User: How can a small helical binder hold on to a surface that mixes aromatic side chains, exposed backbone and charges of both signs? The target is a DUF4399 domain-containing protein from Cyanophyceae, possibly one domain of it, and the binder has 67 residues.

Target: MIQKHWLAIPAIAGIALGSQLAQNHLLAHSADGGHSPISESAHHSTVEIPKGQPVPSVNLVVHPDPMDGWNLEVKVANFRFAPERISQKGSLTEGHAHLFVNGRKVTRLYGTWYYLALEPGQHKITVSLNTNQHQSLTHNGQPILDTTIVTVPQR

Starting binder: QYIDLDINIEGLSPGNRRKFIKYYQSFNRLLNKEDDDDDDDDDDDDDDEAFARARAILAAMYAIISA

The predicted pose of the binder on its target:
């Protein structure tokens, strides 16, 4: 496991009030009957990584917690989590992940670490990469994801 | 600017690692509320409290890393 030596100091950009008027971006103010069927209007529920670009990847590592439960480490390459652009348009190489346990969506992940309590038994844990516009990333038509089986002993 | 949550925690004691991950998860939970696809944001006065909580959680995470 390769360790990074320095801590990233979070720099939360101060929000100047002068640009607050542009924050009504994409408010559905003209929604006086403009709801479209999601299956017909949502041509981009997935987004294919263009040929010739570095391909995002994800590697899920599951660690036992020293006290109880499990710590998920979601390692990404050619991709970054972008919590500062939540609900905003961004590139195909930034966004968040979706976490599935036994096929059920549990949460969105905006960063590397997540704690899970798992009951005894076998659990299929999947993380998939998404843009902050909630489009699933694909490469050669395949979702960019990683799956790990965790077997929790009976005790 | 950037919020970089790809943080190396290998240098933390087991107890501080556990604390960090709990704060990290609380921050992730607040972000899920802000990026909610369901339209249930009817508490405008609570937005200031959510922002303050998010700043406090980031500060706590940073303090653990710096200790």
């Amino acid at each position: 496991m390769i360790q990074k030596h320095w801590l990233a100091i979070p720099a939360i950009a101060g929000i100047a009030l002068g640009s607050q008027l542009a924050q009504n971006h994409l408010l559905a103010h003209s929604a006086d009957g403009g709801h479209s069927p999601i299956s017909e209007s949502a041509h981009h529920s997935t987004v294919e990584i263009p040929k010739g670009q570095p391909v995002p990847s994800v590697n899920l590592v599951v660690h036992p917690d020293p006290m109880d439960g499990w710590n998920l480490e979601v390692k990404v390459a050619n991709f970054r989590f972008a919590p500062e652009r939540i609900s905003q348009k961004g590139s195909l190489t930034e966004g968040h992940a979706h976490l599935f346990v036994n096929g059920r969506k549990v949460t969105r992940l905006y960063g590397t670490w997540y704690y899970l309590a798992l009951e005894p038994g076998q659990h299929k844990i999947t993380v998939s990469l998404n843009t902050n516009q909630h489009q699933s990333l694909t490469h050669n038509g395949q979702p960019i994801l990683d799956t790990t089986i965790v077997t929790v002993p009976q005790r | 600017q950037y919020i970089d949550l790809d943080i190396n925690i290998e240098g933390l004691s087991p107890g501080n690692r556990r604390k960090f991950i709990k704060y990290y998860q609380s921050f992730n939970r607040l972000l899920n509320k802000e990026d909610d696809d369901d339209d249930d944001d009817d508490d405008d006065d609570d937005d200031d409290e959510a922002f303050a909580r998010a700043r406090a959680i980031l500060a706590a995470m940073y303090a653990i890393i710096s200790a």

Expert: It has to cover nonpolar surface while giving buried polar groups partners to replace water. The starting design lays its second helix across the target's strands and loops around Arg108 to Tyr115, with its first helix beside target Pro83 and Glu84. All structures and binding effects here are predictions, so experiments might show otherwise.

User: What does Q25R/D36E do?

Expert: Predicted affinity decreases sharply, and the variant has no reliable placement. In helix 2, binder Gln25 lies against target Tyr114 and Tyr115 and hydrogen-bonds to the latter's backbone, while binder Asp36 only grazes target Arg108. Arginine may be too long to keep that hydrogen bond, though the edits aren't separated.

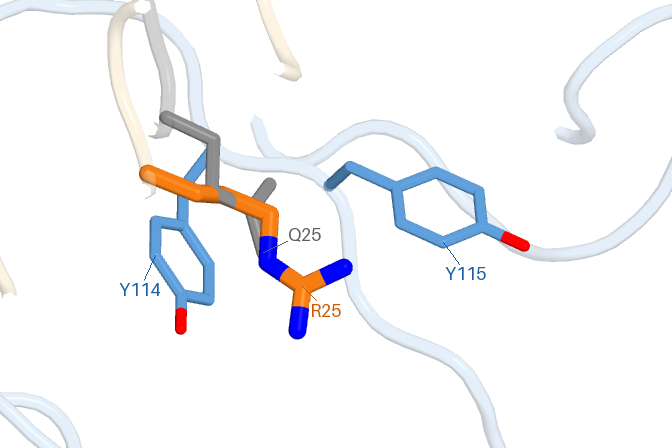
Q25R beside target Tyr114 and Tyr115, with the old side chain gray, the new one orange and target residues blue. In every panel, a dashed line is a polar contact in that particular model; the text follows the consensus of the predictions, so the two can differ.

User: And D37G/A54I?

Expert: The modelled interface improves, making this the working design. Binder loop position 37 has no stable target contact either way, but Ile54 in helix 3 reaches target Trp6, which alanine doesn't. The binder shifts, bringing its Phe27 against target Pro83 and its Asn28 against target Leu109. Added nonpolar contact may help, as may a more flexible loop.

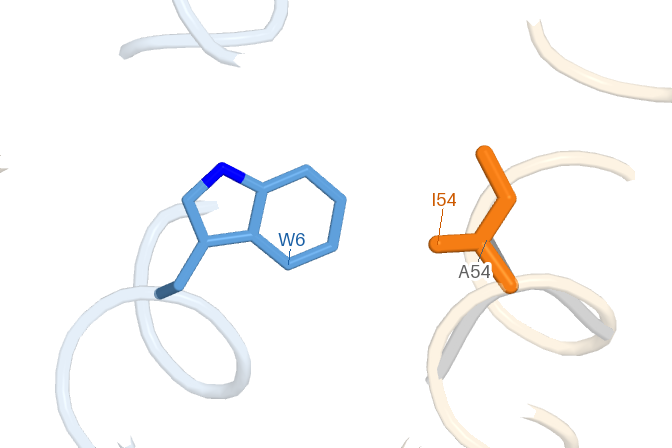
A54I beside target Trp6, with the old binder overlaid on the new pose.

User: What about N28H?

Expert: It is predicted to weaken binding greatly. Binder Asn28, in helix 2, hydrogen-bonds to the backbone of target Arg108 and Tyr110, whereas the histidine variant finds no convincing pose. The larger ring may not fit with the binder's present neighbouring side chains.

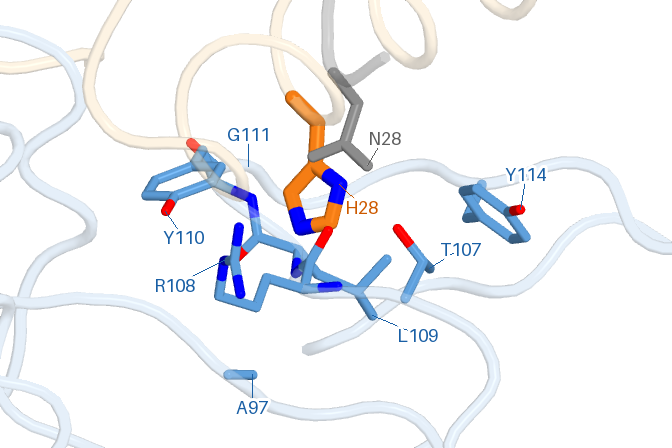
N28H overlaid on the earlier pose, among target Ala97, Thr107 to Gly111, and Tyr114.

User: How does D35N fare?

Expert: It is a poorer predicted binder. Binder Asp35, late in helix 2, forms a salt bridge with target Arg108 and hydrogen bonds with target Ser87, Tyr110 and His134. Asparagine keeps only the Ser87 bond and contact with target Ile86. Since the shape is so similar, the lost charge probably matters.

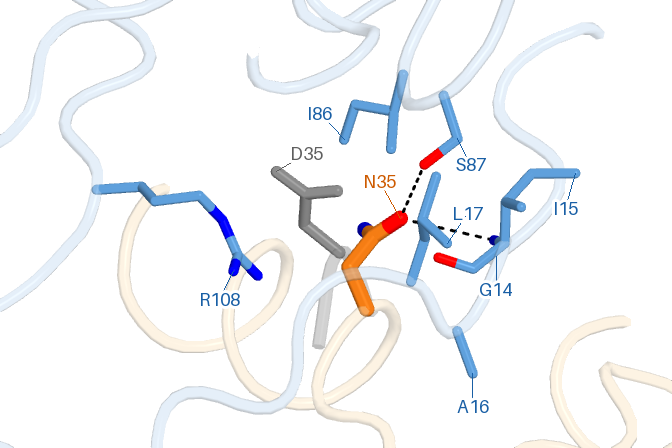
D35N with target residues including Ile86, Ser87 and Arg108.

User: What happens with N32S/D47E/Y62R?

Expert: Binding is less likely, by the model, and no dependable pose emerges. Binder Asn32, in helix 2, hydrogen-bonds to target Thr107 and Arg108, which serine may be too short to do. However, in helix 3, binder Tyr62 rests on target Gln3 and binder Asp47 brushes target Gly14, so those edits could contribute.

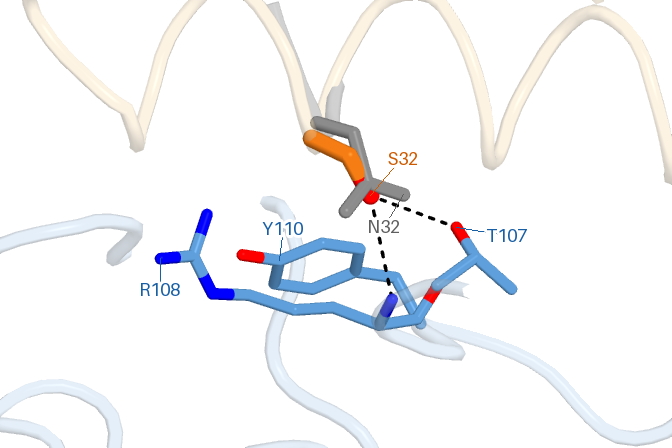
N32S beside target Thr107, Arg108 and Tyr110.

User: And R18A/Y24V?

Expert: The modelled interface deteriorates badly, leaving the binder's position uncertain. In helix 2, binder Arg18 forms salt bridges with target Asp65 and Asp68. Binder Tyr24 covers target Gly111 to Trp113 and hydrogen-bonds to the Thr112 backbone. Alanine lacks the charge, and valine lacks the ring and hydroxyl, so either loss could be responsible.

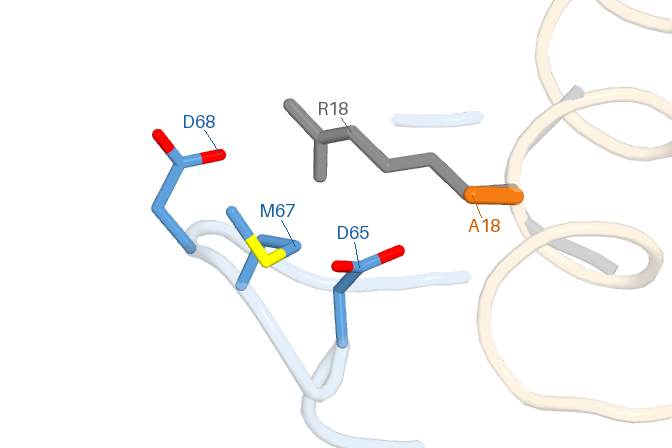
R18A overlaid on the earlier pose, near target Asp65, Met67 and Asp68.

User: What does I9V/L31A do?

Expert: Predicted affinity decreases. Binder loop residue 9 still meets target Trp113 as valine. In helix 2, though, Leu31 spans target Pro83, Ile86 and Tyr110, while alanine reaches only Tyr110. Binder Ile3 also loses contacts as the pose moves. An underfilled nonpolar patch is a plausible cause, although L31A isn't tested alone.

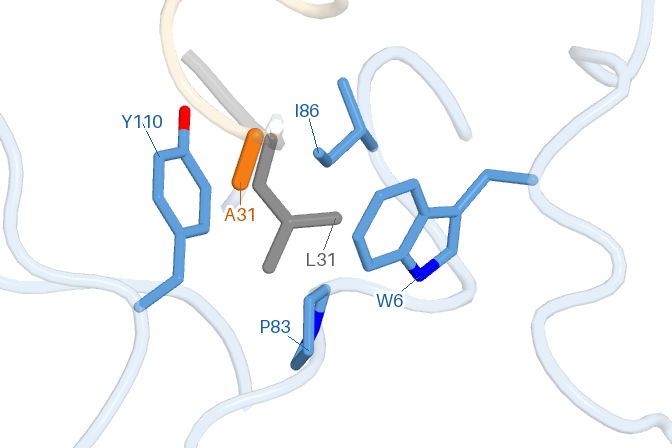
L31A beside target Trp6, Pro83, Ile86 and Tyr110.

User: How about D6S/Q25N/N32Q?

Expert: Together they are predicted to strengthen binding, and all enter the working design. Binder Asn25 keeps glutamine's contacts with target Tyr114 and Tyr115, including the backbone hydrogen bond. Binder Gln32 still bonds to the backbone of target Arg108 but gives up asparagine's other hydrogen bonds, and Ser6 in helix 1 only skims the target.

The gain may come from repositioning: binder Ile21 now meets target Tyr114, binder Lys22 meets target Tyr115, and binder Arg18 bonds to the backbone of target Asp68. Meanwhile, binder Asn28 lets go of the Arg108 backbone.

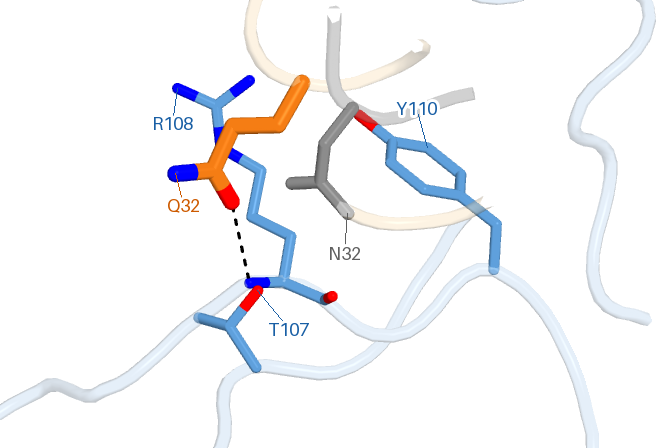
N32Q beside target Thr107, Arg108 and Tyr110.

User: What about N28H/L31M/D39Q/R53Q?

Expert: Predicted affinity increases, and this becomes the working design. Binder His28 lies against target Leu109, Tyr110, Gly111 and Tyr114 and hydrogen-bonds to the backbone of Tyr110 and Trp113. Binder Met31 keeps target Pro83, Ile86 and Tyr110 covered, while binder positions 39 and 53 make no lasting target contact.

N28H alone is very damaging in the earlier background, so its effect seems to depend on context. Asn25, Met31 or Gln32 on the same helix may let the ring settle, but no variant shows which.

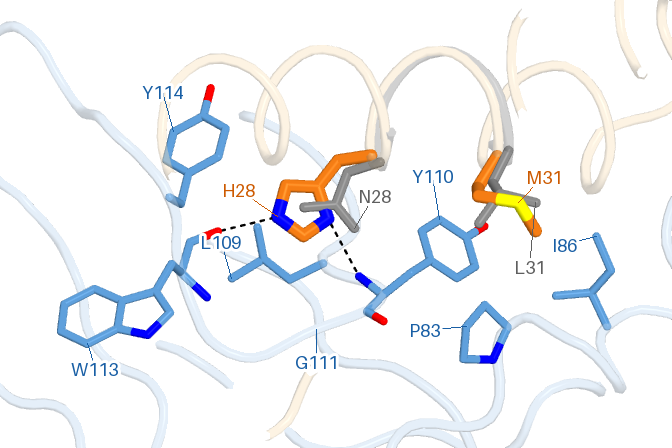
N28H/L31M with target Pro83, Ile86, Leu109 to Gly111, Trp113 and Tyr114, the old binder overlaid on the new pose.

User: And I7P/R17E?

Expert: This is a much poorer predicted binder. Binder loop residue 7 only grazes target Trp113 before and after, and residue 17 in helix 2 has no stable target contact, so direct contacts don't explain it. Proline's constrained backbone or the charge reversal might disturb the binder itself.

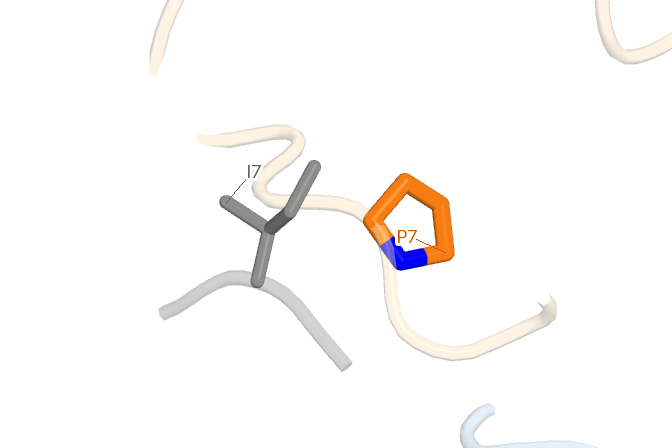
I7P, with no target residue near enough to draw.

User: What does Y2F/Y24K/E34L/R55D do?

Expert: It is predicted to weaken binding severely. Binder Lys24 still touches target Trp113 but loses tyrosine's contact with target Gly111 and its bond to the Thr112 backbone. Binder Phe2 and Leu34 gain contacts with target Pro83 and Trp6 respectively, binder Ile3 leaves target Pro83 and Glu84, and binder position 55 stays marginal. Losing Tyr24 is a reasonable suspect, though not an isolated one.

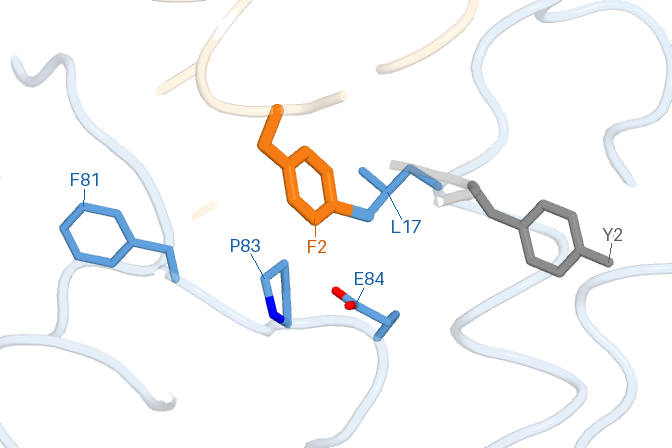
Y2F near target Leu17, Phe81, Pro83 and Glu84, with the old binder overlaid on the new pose.

User: How does I3V/F20M/F27N/H28D fare?

Expert: By the model, it is far less likely to bind, and it has no trustworthy pose. The edits remove binder Phe27's ring from target Pro83 and Tyr110 and replace the closely packed His28 with a charge that is probably costly to bury. They also shorten binder Ile3, beside target Pro83 and Glu84, and change the peripheral Phe20, so the blame can't be assigned.

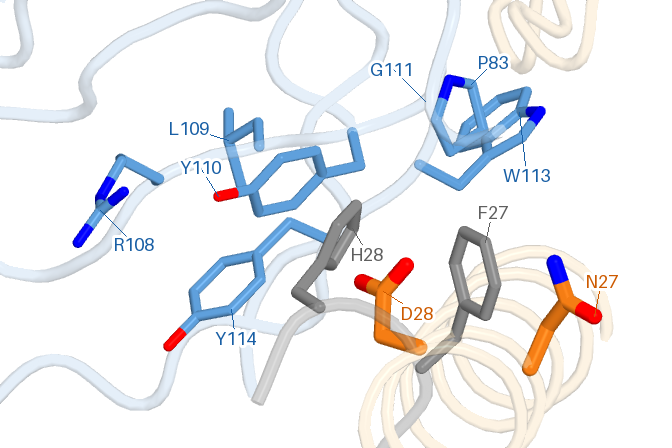
H28D/F27N overlaid on the earlier pose, with target residues including Pro83, Tyr110, Trp113 and Tyr114.

User: And F51H?

Expert: Predicted affinity is essentially unchanged, and the working design keeps Phe51. This helix 3 residue touches target Pro10, Gly14 and Ile15, and histidine loses those contacts, suggesting that they contribute little.

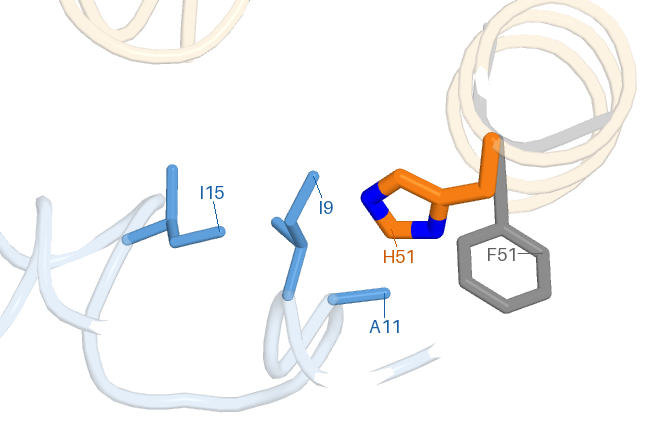
F51H near target Ile9, Ala11 and Ile15, with the old binder overlaid on the new pose.

User: What about D35L?

Expert: The modelled interface deteriorates. Leucine rests against target Tyr110 but cannot reproduce binder Asp35's salt bridge to target Arg108 or its hydrogen bonds to target Tyr110 and His134. Together with D35N, this points to a preference for a carboxylate.

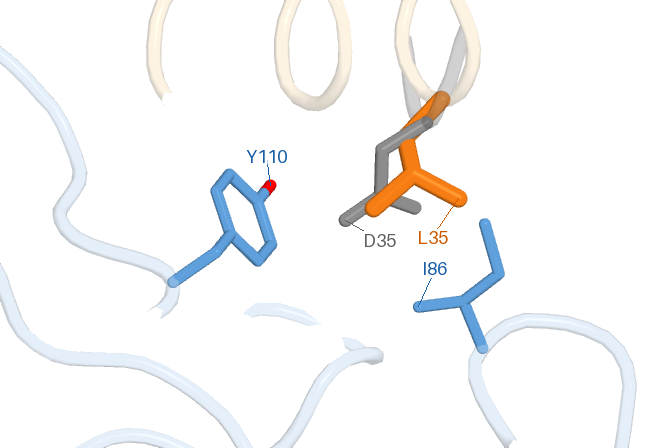
D35L beside target Ile86 and Tyr110, with the old binder overlaid on the new pose.

User: What happens with R18F?

Expert: Predicted affinity decreases. Binder Phe18 lies against target Asp65, Met67, Asp68 and Tyr115, but arginine's salt bridges are gone. Covering an acidic loop with a nonpolar ring appears to be a poor substitute for pairing its charges.

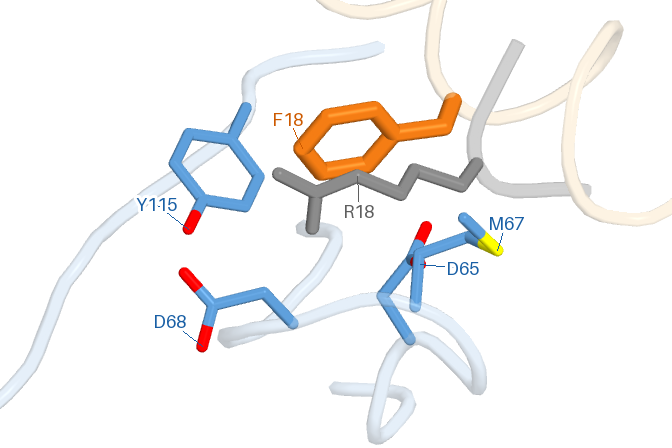
R18F among target Asp65, Met67, Asp68 and Tyr115.

User: And Y2F/D4V/R17E?

Expert: Binding is predicted to weaken greatly, with no credible placement. Binder Tyr2 only brushes target His5 and Ile9, and binder Asp4 and Arg17 have no stable target partners, so contacts offer little explanation. Y2F and R17E each occur in another strongly disfavored variant, but neither is tested alone.

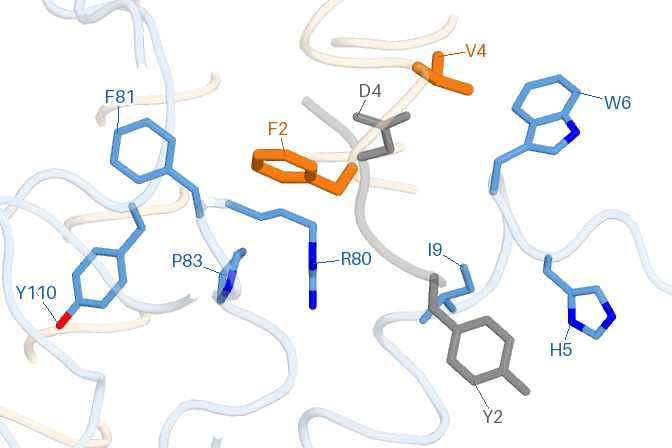
Y2F/D4V overlaid on the earlier pose, with target residues including His5, Ile9, Arg80 and Pro83.

User: What does D4V do by itself?

Expert: It gives a better predicted binder and joins the working design. Neither side chain at this helix 1 position holds on to the target, so the effect seems indirect. Binder Tyr2 replaces Ile3 against target Pro83 and Glu84, and binder Arg18 adds packing with target Asp65. This suggests that the previous variant's loss involves Y2F, R17E or their combination with D4V.

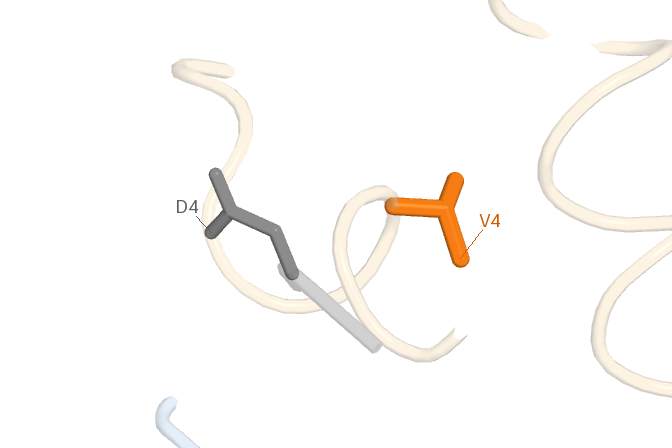
D4V, with the old binder overlaid on the new pose and no target residue near enough to draw.

User: How about D43T/D46L?

Expert: The modelled interface is about as good as before, so the working design stays. Binder positions 43, in the acidic loop, and 46, in helix 3, have no persistent target contact in either form, and their charges appear dispensable.

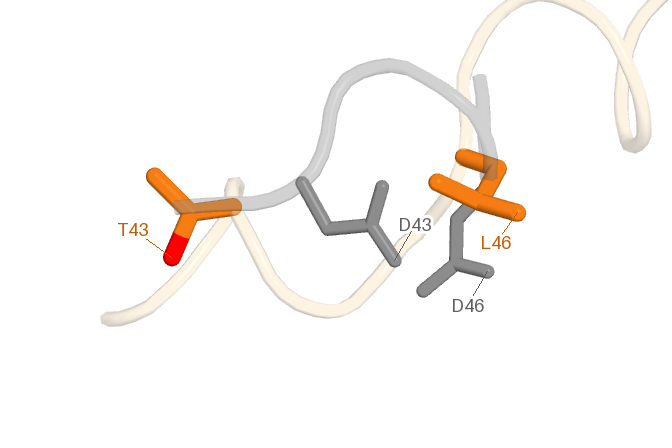
D43T/D46L, with the old binder overlaid on the new pose and no target residue near enough to draw.

User: Which design is best overall?

Expert: The one carrying D4V/D6S/Q25N/N28H/L31M/N32Q/D37G/D39Q/R53Q/A54I is a far better predicted binder than the start, and its interface is modelled with confidence.

Its sequence: QYIVLSINIEGLSPGNRRKFIKYYNSFHRLMQKEDDGDQDDDDDDDDDEAFAQIRAILAAMYAIISA

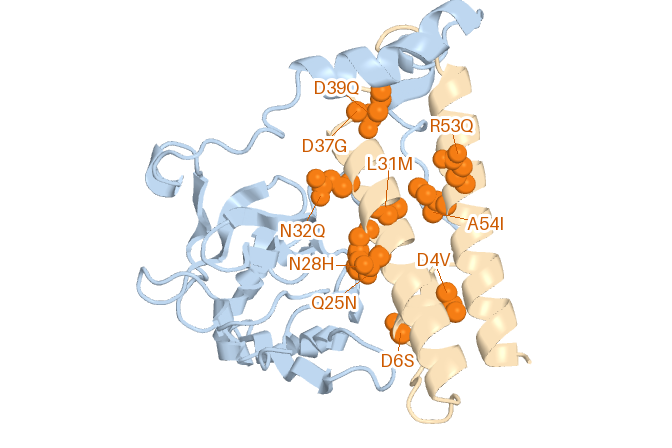
The final complex, with the target pale blue, the binder pale orange and side chains that differ from the start as orange spheres.

User: So what does this target want from a binder?

Expert: The predictions favor a helix with complementary charges near each end. Binder Arg18 pairs with target Asp65 and Asp68, while binder Asp35, joined by Asp36, pairs with target Arg108. Positions 18 and 35 have the clearest evidence, since single edits that remove their charge lower predicted affinity.

Between them, the predictions favor substantial nonpolar and aromatic side chains: binder Ile21 and Tyr24 around target Trp113, and binder Phe27 with leucine or methionine at 31 over target Pro83 and Tyr110. They also favor neutral polar groups that reach the target's backbone, namely asparagine or glutamine at binder positions 25 and 32, and asparagine or histidine at 28. Histidine is favored there only alongside edits to its neighbours. Most of this evidence comes from combined edits and is less certain.

The changes to avoid, by the model, are neutralizing binder positions 18 or 35, shrinking the central packing residues, and placing charges at 24, 25 or 28. The tested positions in the acidic loop are more forgiving, but edits away from the interface can still matter, so each is best judged in the design that will carry it.